Target, a DUF2693 domain-containing protein (possibly one domain of it): MNHFNQGIFEVNIMEKIDMTYQEIVDTLREGVVNLSFTKVKDGAVREMRATLVSDQIPSEKMPKTDSNANLEKNQLAVRVFDLDVQDWRSFRVDSLLTFNAV

Starting nanobody, numbered sequentially: QVQLQESGGGLVQAGGSLRLSCTVSGRISTVLILGWFRQAAGKGREFVAAMRWKSDRTYHTDSVKGRFTISKDSAKNTMYLQMNSLKPEDTAVYYCAHSNSLEGVGLPEMYINWGQGTQVTVSS

In silico complex, binder last:
């Protein structure tokens, strides 16, 4: 159930997306995603244009091994290339707010 | 672009069954949700069921729960709608559609491309 949009001071708690790790990574490996998540430290929302498609990532930035190889074991976080800052970033699966394949 | 093609519609007696298919092609990487909608004569498009393309999560409107089952064959890029215990009020043109977002699964305006539709007619 979404929260109301009224002018009341009560903070609208954005509902987190119930996506699995595999759904997220499979989509990122196929193309670019516009996503947002809450940061663990302060709860602020970060937006990112992200991908895992090798053709979209500068060759000098490519890791020697799959960036998600160790994360796949517990499936708590995803490491992804942020196309706007041109560098790698991670987010927790349970922090994801929006996820739009582009 | 994403292309969608429905098939499997037809005429069936009340209580009967039909299975609809929706074959997906094109830019499949943008498909997160595939949905079934229906439109009866003189009415708007009504949400029936949907599923996440990259998981097993499904959604059904209340009036079809227990009677309709949505499934997929990923190797064939095909979604199915198994319709059992059909009623005359299920008569409609059935459409499949896709969304690149998980928001508003039951809202037609969230869906980007639509198939041409397949007629389902349930006689009493």
């Amino acid at each position: 159930m979404n929260h109301f949009n009224q002018g009341i001071f009560e903070v609208n708690i954005m509902e987190k997306i119930d996506m699995t790790y595999q759904e997220i990574v499979d989509t990122l490996r196929e193309g670019v995603v516009n996503l947002s998540f809450t940061k663990v430290k302060d709860g602020a929302v970060r937006e990112m244009r992200a991908t895992l498609v090798s053709d979209q990532i500068p060759s000098e930035k490519m890791p020697k091994t799959d960036s998600n190889a160790n994360l796949e074991k517990n499936q708590l976080a995803v490491r992804v290339f942020d196309l706007d800052v041109q560098d790698w970033r991670s987010f927790r699966v349970d922090s994801l707010l929006t996820f739009n394949a582009v | 672009q994403v292309q969608l093609q429905e098939s499997g519609g037809g005429l069936v007696q009340a209580g009967g069954s039909l299975r609809l298919s929706c074959t997906v092609s094109g830019r499949i990487s943008t498909v997160l949700i595939l949905g079934w909608f229906r439109q009866a004569a003189g009415k708007g498009r009504e949400f029936v069921a949907a599923m996440r393309w990259k998981s097993d999560r499904t959604y059904h409107t209340d009036s079809v729960k227990g009677r309709f089952t949505i499934s997929k064959d990923s190797a064939k890029n095909t979604m199915y709608l198994q319709m059992n215990s059909l009623k005359p009020e299920d008569t409609a043109v059935y459409y499949c559609a896709h969304s690149n977002s998980l928001e508003g699964v039951g809202l037609p305006e969230m869906y980007i491309n639509w198939g041409q539709g397949t007629q389902v007619t349930v006689s009493s």

All structures and binding effects here were computed, not measured, and may be mistaken.

## Step 1

N100→T/E103→F/G106→P, all in CDR3, was predicted to reduce affinity sharply. Binder N100 had hydrogen-bonded to the backbone of target A101, while E103 only grazed target T98 and G106 had no stable contact. The variant could not be placed reliably, leaving the cause unresolved.

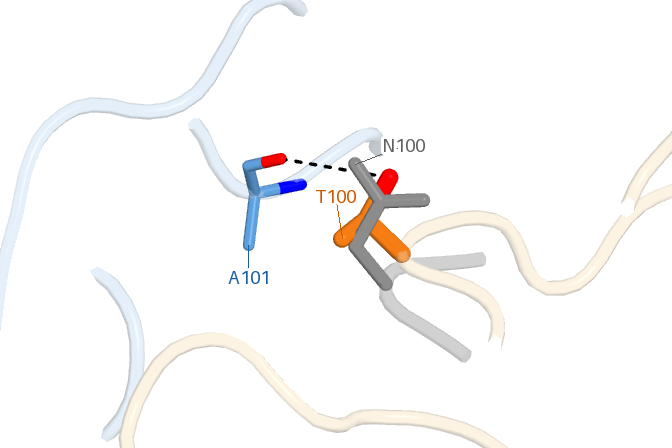
N100→T near target A101, with the old side chain gray, the new one orange and target residues blue. These views use one predicted model apiece and draw its polar contacts as dashes; the text follows the consensus of the predictions, so the two can differ.

## Step 2

L32→I/R52→K/N100→V was modelled as binding far more weakly than the parent, with no dependable pose. In CDR1, L32 had rested against target T27, F99 and A101. In CDR2, R52 had paired with target E23 and hydrogen-bonded to the D18 backbone. Lysine keeps the charge but offers fewer hydrogen-bond donors.

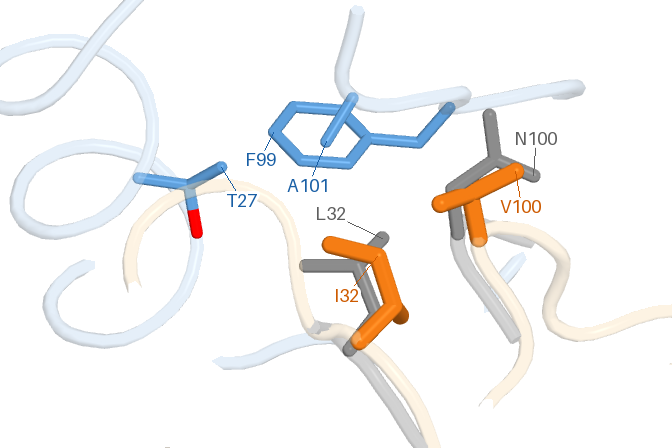
N100→V and L32→I laid onto the parent's pose, near target T27, F99 and A101.

## Step 3

In the model, K54→F/E103→F/E109→A left the binder worse at binding. K54 in CDR2 had lain against helical target residues D26 and T27 and formed a salt bridge with E30, which phenylalanine cannot do. E109 in CDR3 had no lasting contact. The variant's placement was uncertain.

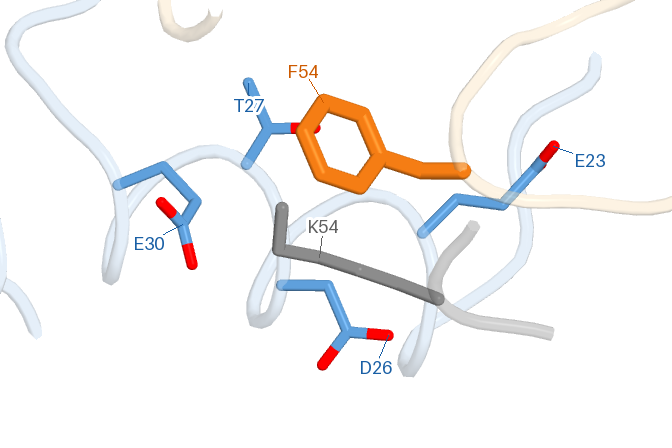
K54→F near target E23, D26, T27 and E30.

## Step 4

The L32→T/R52→K/S101→K variant was expected to bind much more weakly. Threonine offered less hydrophobic surface than L32, and a long lysine replaced binder S101, a CDR3 hydrogen-bond partner of target N100. No trustworthy pose emerged to separate these effects.

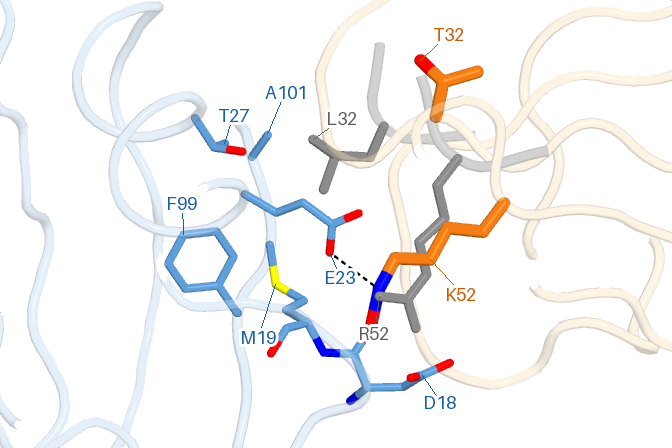
R52→K and L32→T near target D18, M19, E23, T27, F99 and A101.

## Step 5

The affinity prediction for R27→P/L32→M/S101→N fell steeply, and the pose was unresolved. Binder R27 in CDR1 had only brushed target V102. Methionine kept position 32 hydrophobic and asparagine kept 101 polar, so either side-chain shape mattered or proline disturbed the loop.

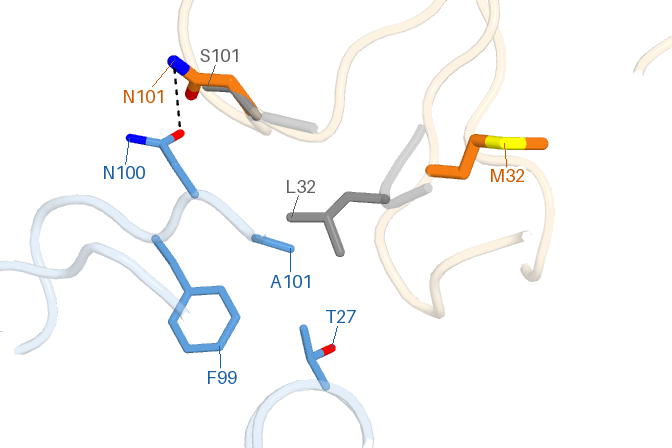
S101→N and L32→M near target T27, F99, N100 and A101.

## Step 6

R27→N/S55→F/S101→K was predicted to lower affinity. S55 in CDR2 had hydrogen-bonded to target E23, and phenylalanine replaced its hydroxyl with a bulky ring. Without a reliable pose, that remained only one possible cause.

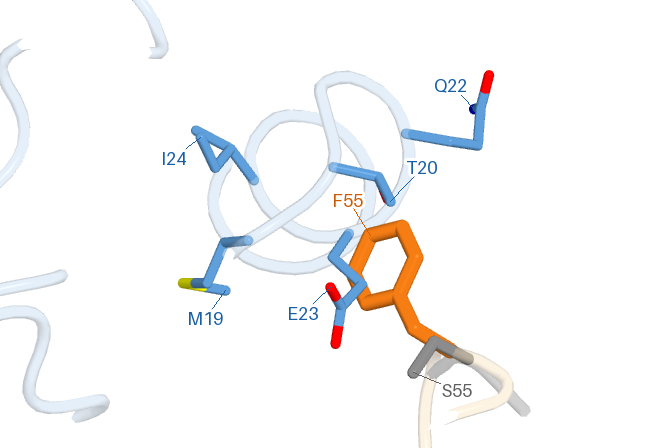
S55→F laid onto the parent's pose, near target M19, T20, Q22, E23 and I24.

## Step 7

S29→P/S55→Y/S101→A was computed to bind more weakly than the parent. Y55 and binder A101 still touched target E23 and N100, respectively, but lost the serines' hydrogen bonds. Position 29 in CDR1 loosened its contact with target E30.

The binder shifted, with its T30 gaining hydrogen bonds to target E30 and its V31 meeting T27, while L32 left target F99 and A101. The gains apparently did not cover the losses.

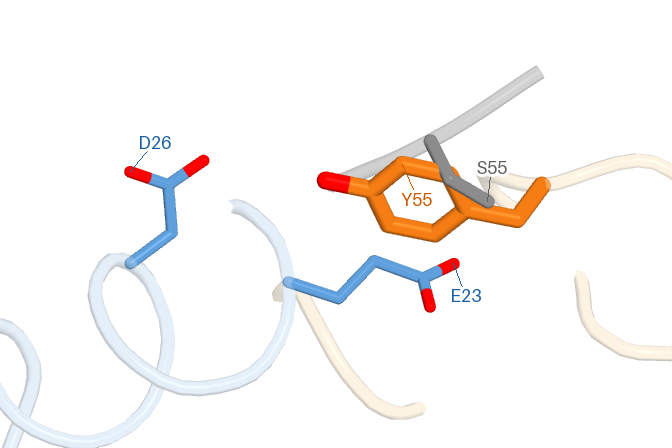
S55→Y near target E23 and D26.

## Step 8

In the model, V31→I/W53→R/E103→F improved binding, and it became the parent. The pose shifted, and R53 in CDR2 formed a salt bridge with target E30, where tryptophan had made no stable contact. Neither I31 nor F103 held a contact. A positive charge beside the acidic helix was the likeliest explanation, though it was not isolated.

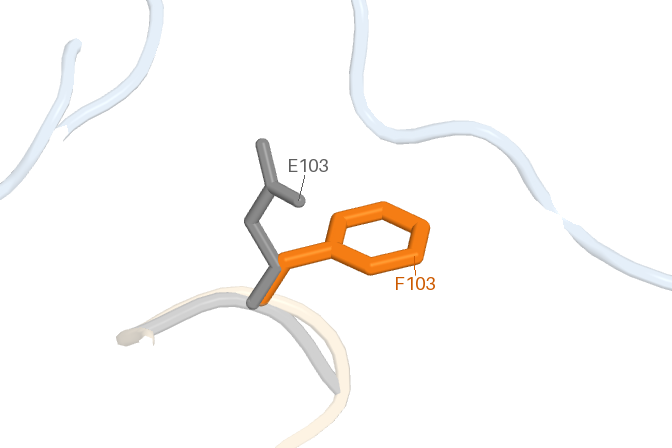
E103→F with the earlier binder laid onto the variant's pose, and no target residue close enough to draw.

## Step 9

The S55→D variant was expected to bind far more weakly than the parent. S55 had sat against target E23, so aspartate probably brought two negative charges together. No convincing pose was available to confirm the repulsion.

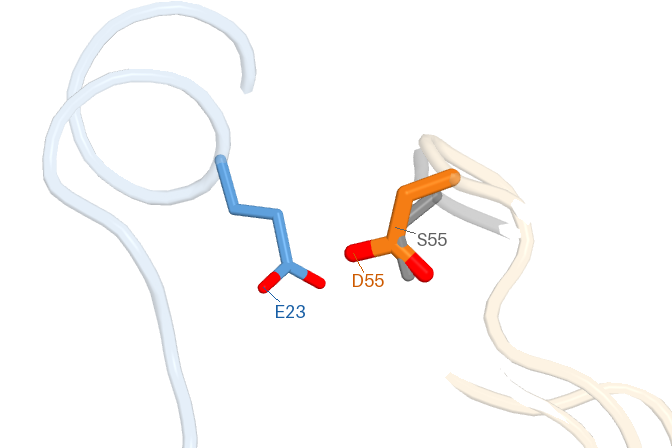
S55→D laid onto the parent's pose, near target E23.

## Step 10

Predicted affinity rose with K54→L, which was carried forward. Lysine had touched target D26 and paired with E30. In a shifted pose, leucine gave up that salt bridge and lay against both D26 and T27. With R53 available to pair with E30, position 54 seemed better spent on nonpolar packing.

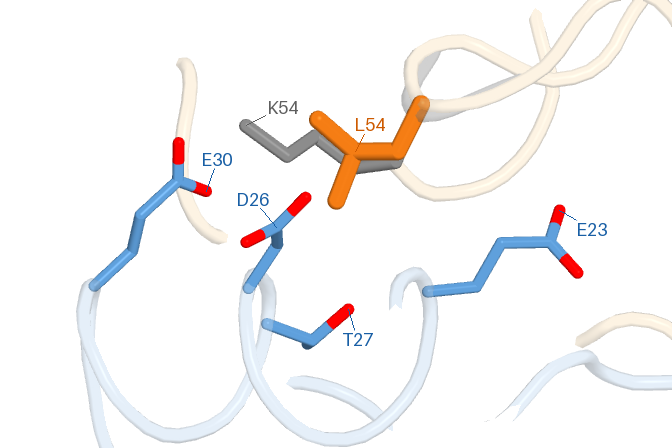
K54→L near target E23, D26, T27 and E30.

## Step 11

R52→L/R57→E/L102→I was predicted to reduce affinity greatly. L52 touched target I17 and E23 but lost arginine's polar bonds. Position 57 in CDR2 exchanged a salt bridge with target D18 for a like charge near E23.

As the binder moved, position 102 in CDR3 spread from target M19 to K16, I17, T98 and F99, adding a backbone bond with I17. Binder Y59, F103 and V105 also gained contacts. Broader packing apparently could not offset the poorer charge match.

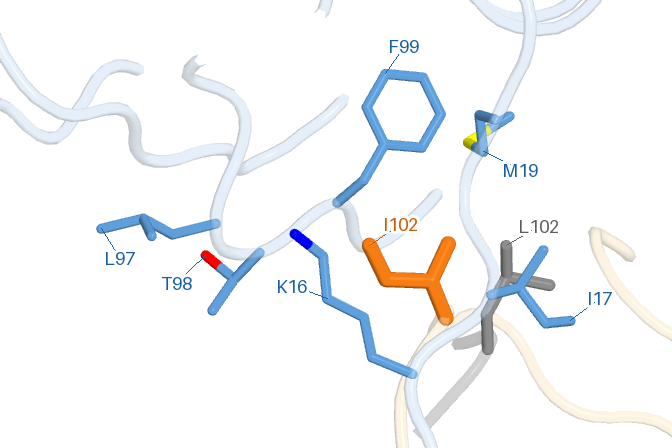
L102→I near target K16, I17, M19, L97, T98 and F99.

## Step 12

S29→P/R53→Q/N100→K was modelled as binding much more weakly, with no settled pose. Neutral glutamine could not keep R53's salt bridge to target E30, which S29 had also touched. Lysine removed the amide of binder N100 beside target A101. Any of these could have contributed.

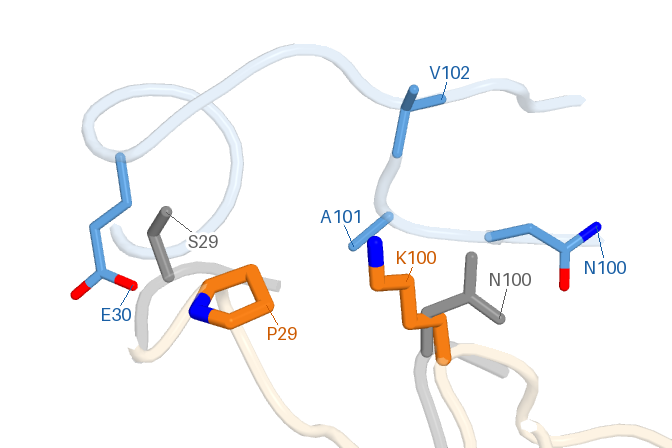
N100→K and S29→P near target E30, N100, A101 and V102.

## Step 13

In the model, L54→A/R57→E/S101→R left the binder far worse at binding. Alanine lost leucine's packing on target D26 and T27 and only skimmed E23, while E57 faced the like-charged D18. R101 touched target N100 without a hydrogen bond, and the shifted pose separated binder T30 from target V102. Lost packing and repulsion probably compounded each other.

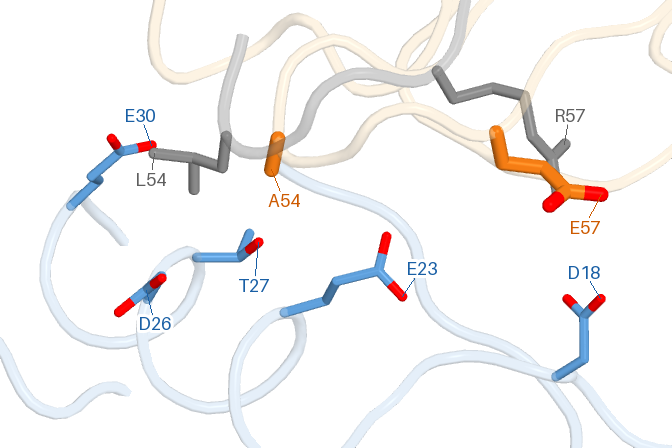
L54→A and R57→E near target D18, E23, D26, T27 and E30.

## Step 14

The I33→A/L102→G/G106→L variant was expected to bind more strongly, and it became the parent. L102 had leaned on target M19, whereas G102 made backbone-to-backbone hydrogen bonds with target D18 and F99. Positions 33 and 106 held no steady contacts before or after.

In the new pose, binder L32 and R52 took over M19, and R52 moved its salt bridge from E23 to D18. R57 lost D18, and S29 lost E30. Glycine plausibly let CDR3 approach closely enough for backbone pairing, although the other mutations may have helped.

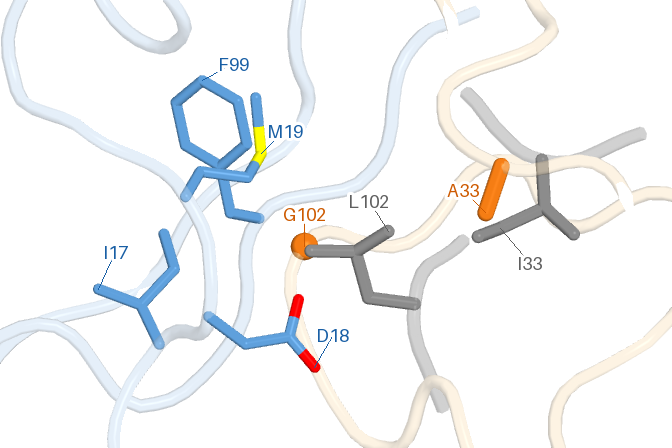
L102→G and I33→A near target I17, D18, M19 and F99.

## Step 15

Predicted affinity was about unchanged by L54→I, and the parent was kept. Isoleucine retained the packing on target D26 and T27 and also reached E23, suggesting that either branched aliphatic side chain suited this helix face.

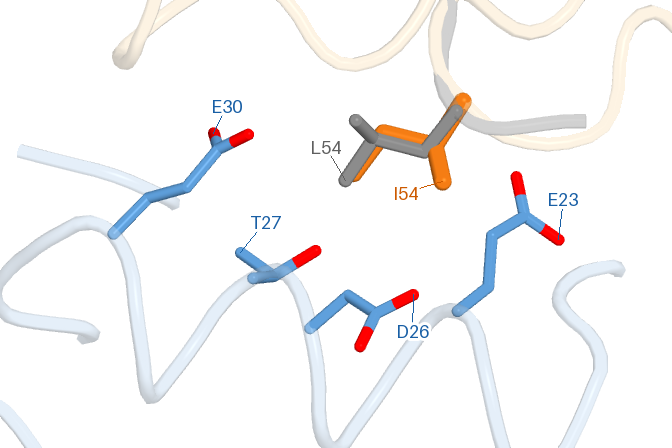
L54→I near target E23, D26, T27 and E30.

## Step 16

R53→W/N100→T/G102→L was predicted to cut affinity severely. Tryptophan removed the charge facing target E30, threonine altered the residue bonded to target A101, and leucine may have obstructed the backbone pairing with D18 and F99. The pose was too uncertain to apportion the loss.

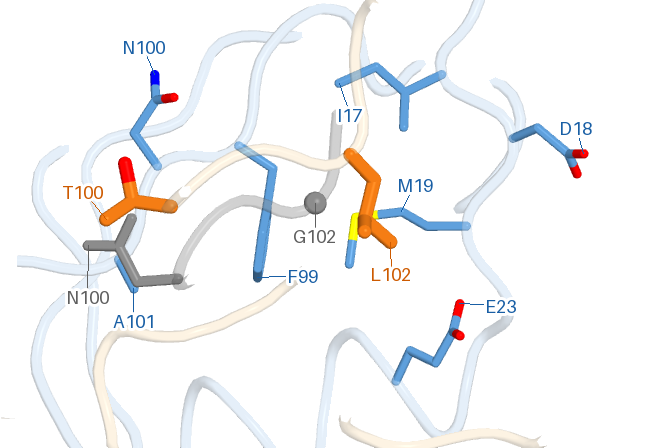
N100→T and G102→L near target I17, D18, M19, E23, F99, N100 and A101.

## Step 17

S55→G was computed to bind about as strongly as the parent, which was retained. Serine had touched and hydrogen-bonded to target E23, and glycine bonded to it through the backbone. The hydroxyl therefore seemed dispensable.

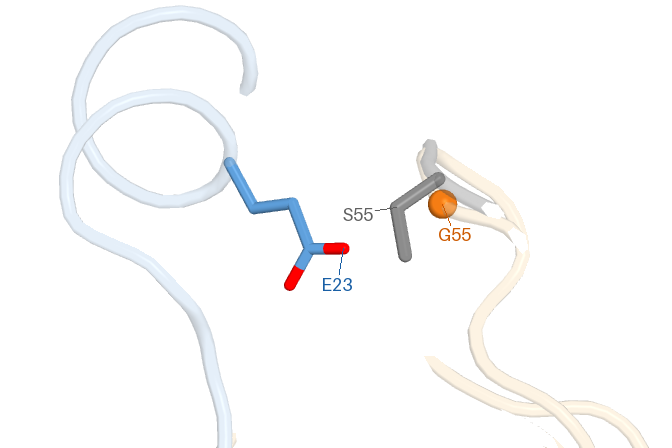
S55→G near target E23.

## What the predictions favored

The best design came from step 14 and was predicted to bind far better than the start, with a confidently modelled interface. It carried V31→I/I33→A/W53→R/K54→L/L102→G/E103→F/G106→L.

Final sequence: QVQLQESGGGLVQAGGSLRLSCTVSGRISTILALGWFRQAAGKGREFVAAMRRLSDRTYHTDSVKGRFTISKDSAKNTMYLQMNSLKPEDTAVYYCAHSNSGFGVLLPEMYINWGQGTQVTVSS

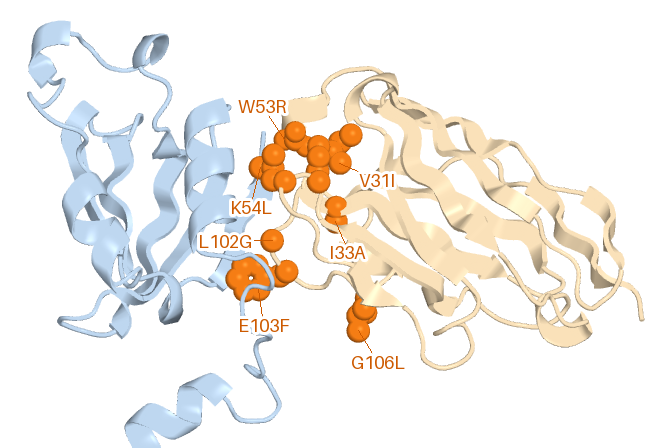
The final complex, with the target pale blue, the binder pale orange and side chains that differ from the start as orange spheres.

Against the target's acidic helix and neighboring loop, the predictions favored arginine at binder 52 and 53, pairing with target D18 and E30. Position 54 suited leucine or isoleucine over target D26 and T27. Position 55 suited a small, uncharged serine or glycine beside target E23.

Along the target's C-terminal strand, they favored hydrogen bonds from binder N100 to the target A101 backbone, from S101 to target N100, and from the G102 backbone to D18 and F99. Binder L32 covered target M19, T27, F99 and A101. F103, without steady contacts when introduced, finally lay against target E15 to I17 and L96 to F99, suggesting room for a large hydrophobic side chain.

The clearest thing to avoid was negative charge near target E23 and D18, shown directly by S55→D and suggested by both R57→E variants. Every variant that replaced binder L32, R52, N100 or S101, or put an aromatic at 55, also lost predicted affinity. Those mutations always came with others, so they were grounds for caution rather than firm rules.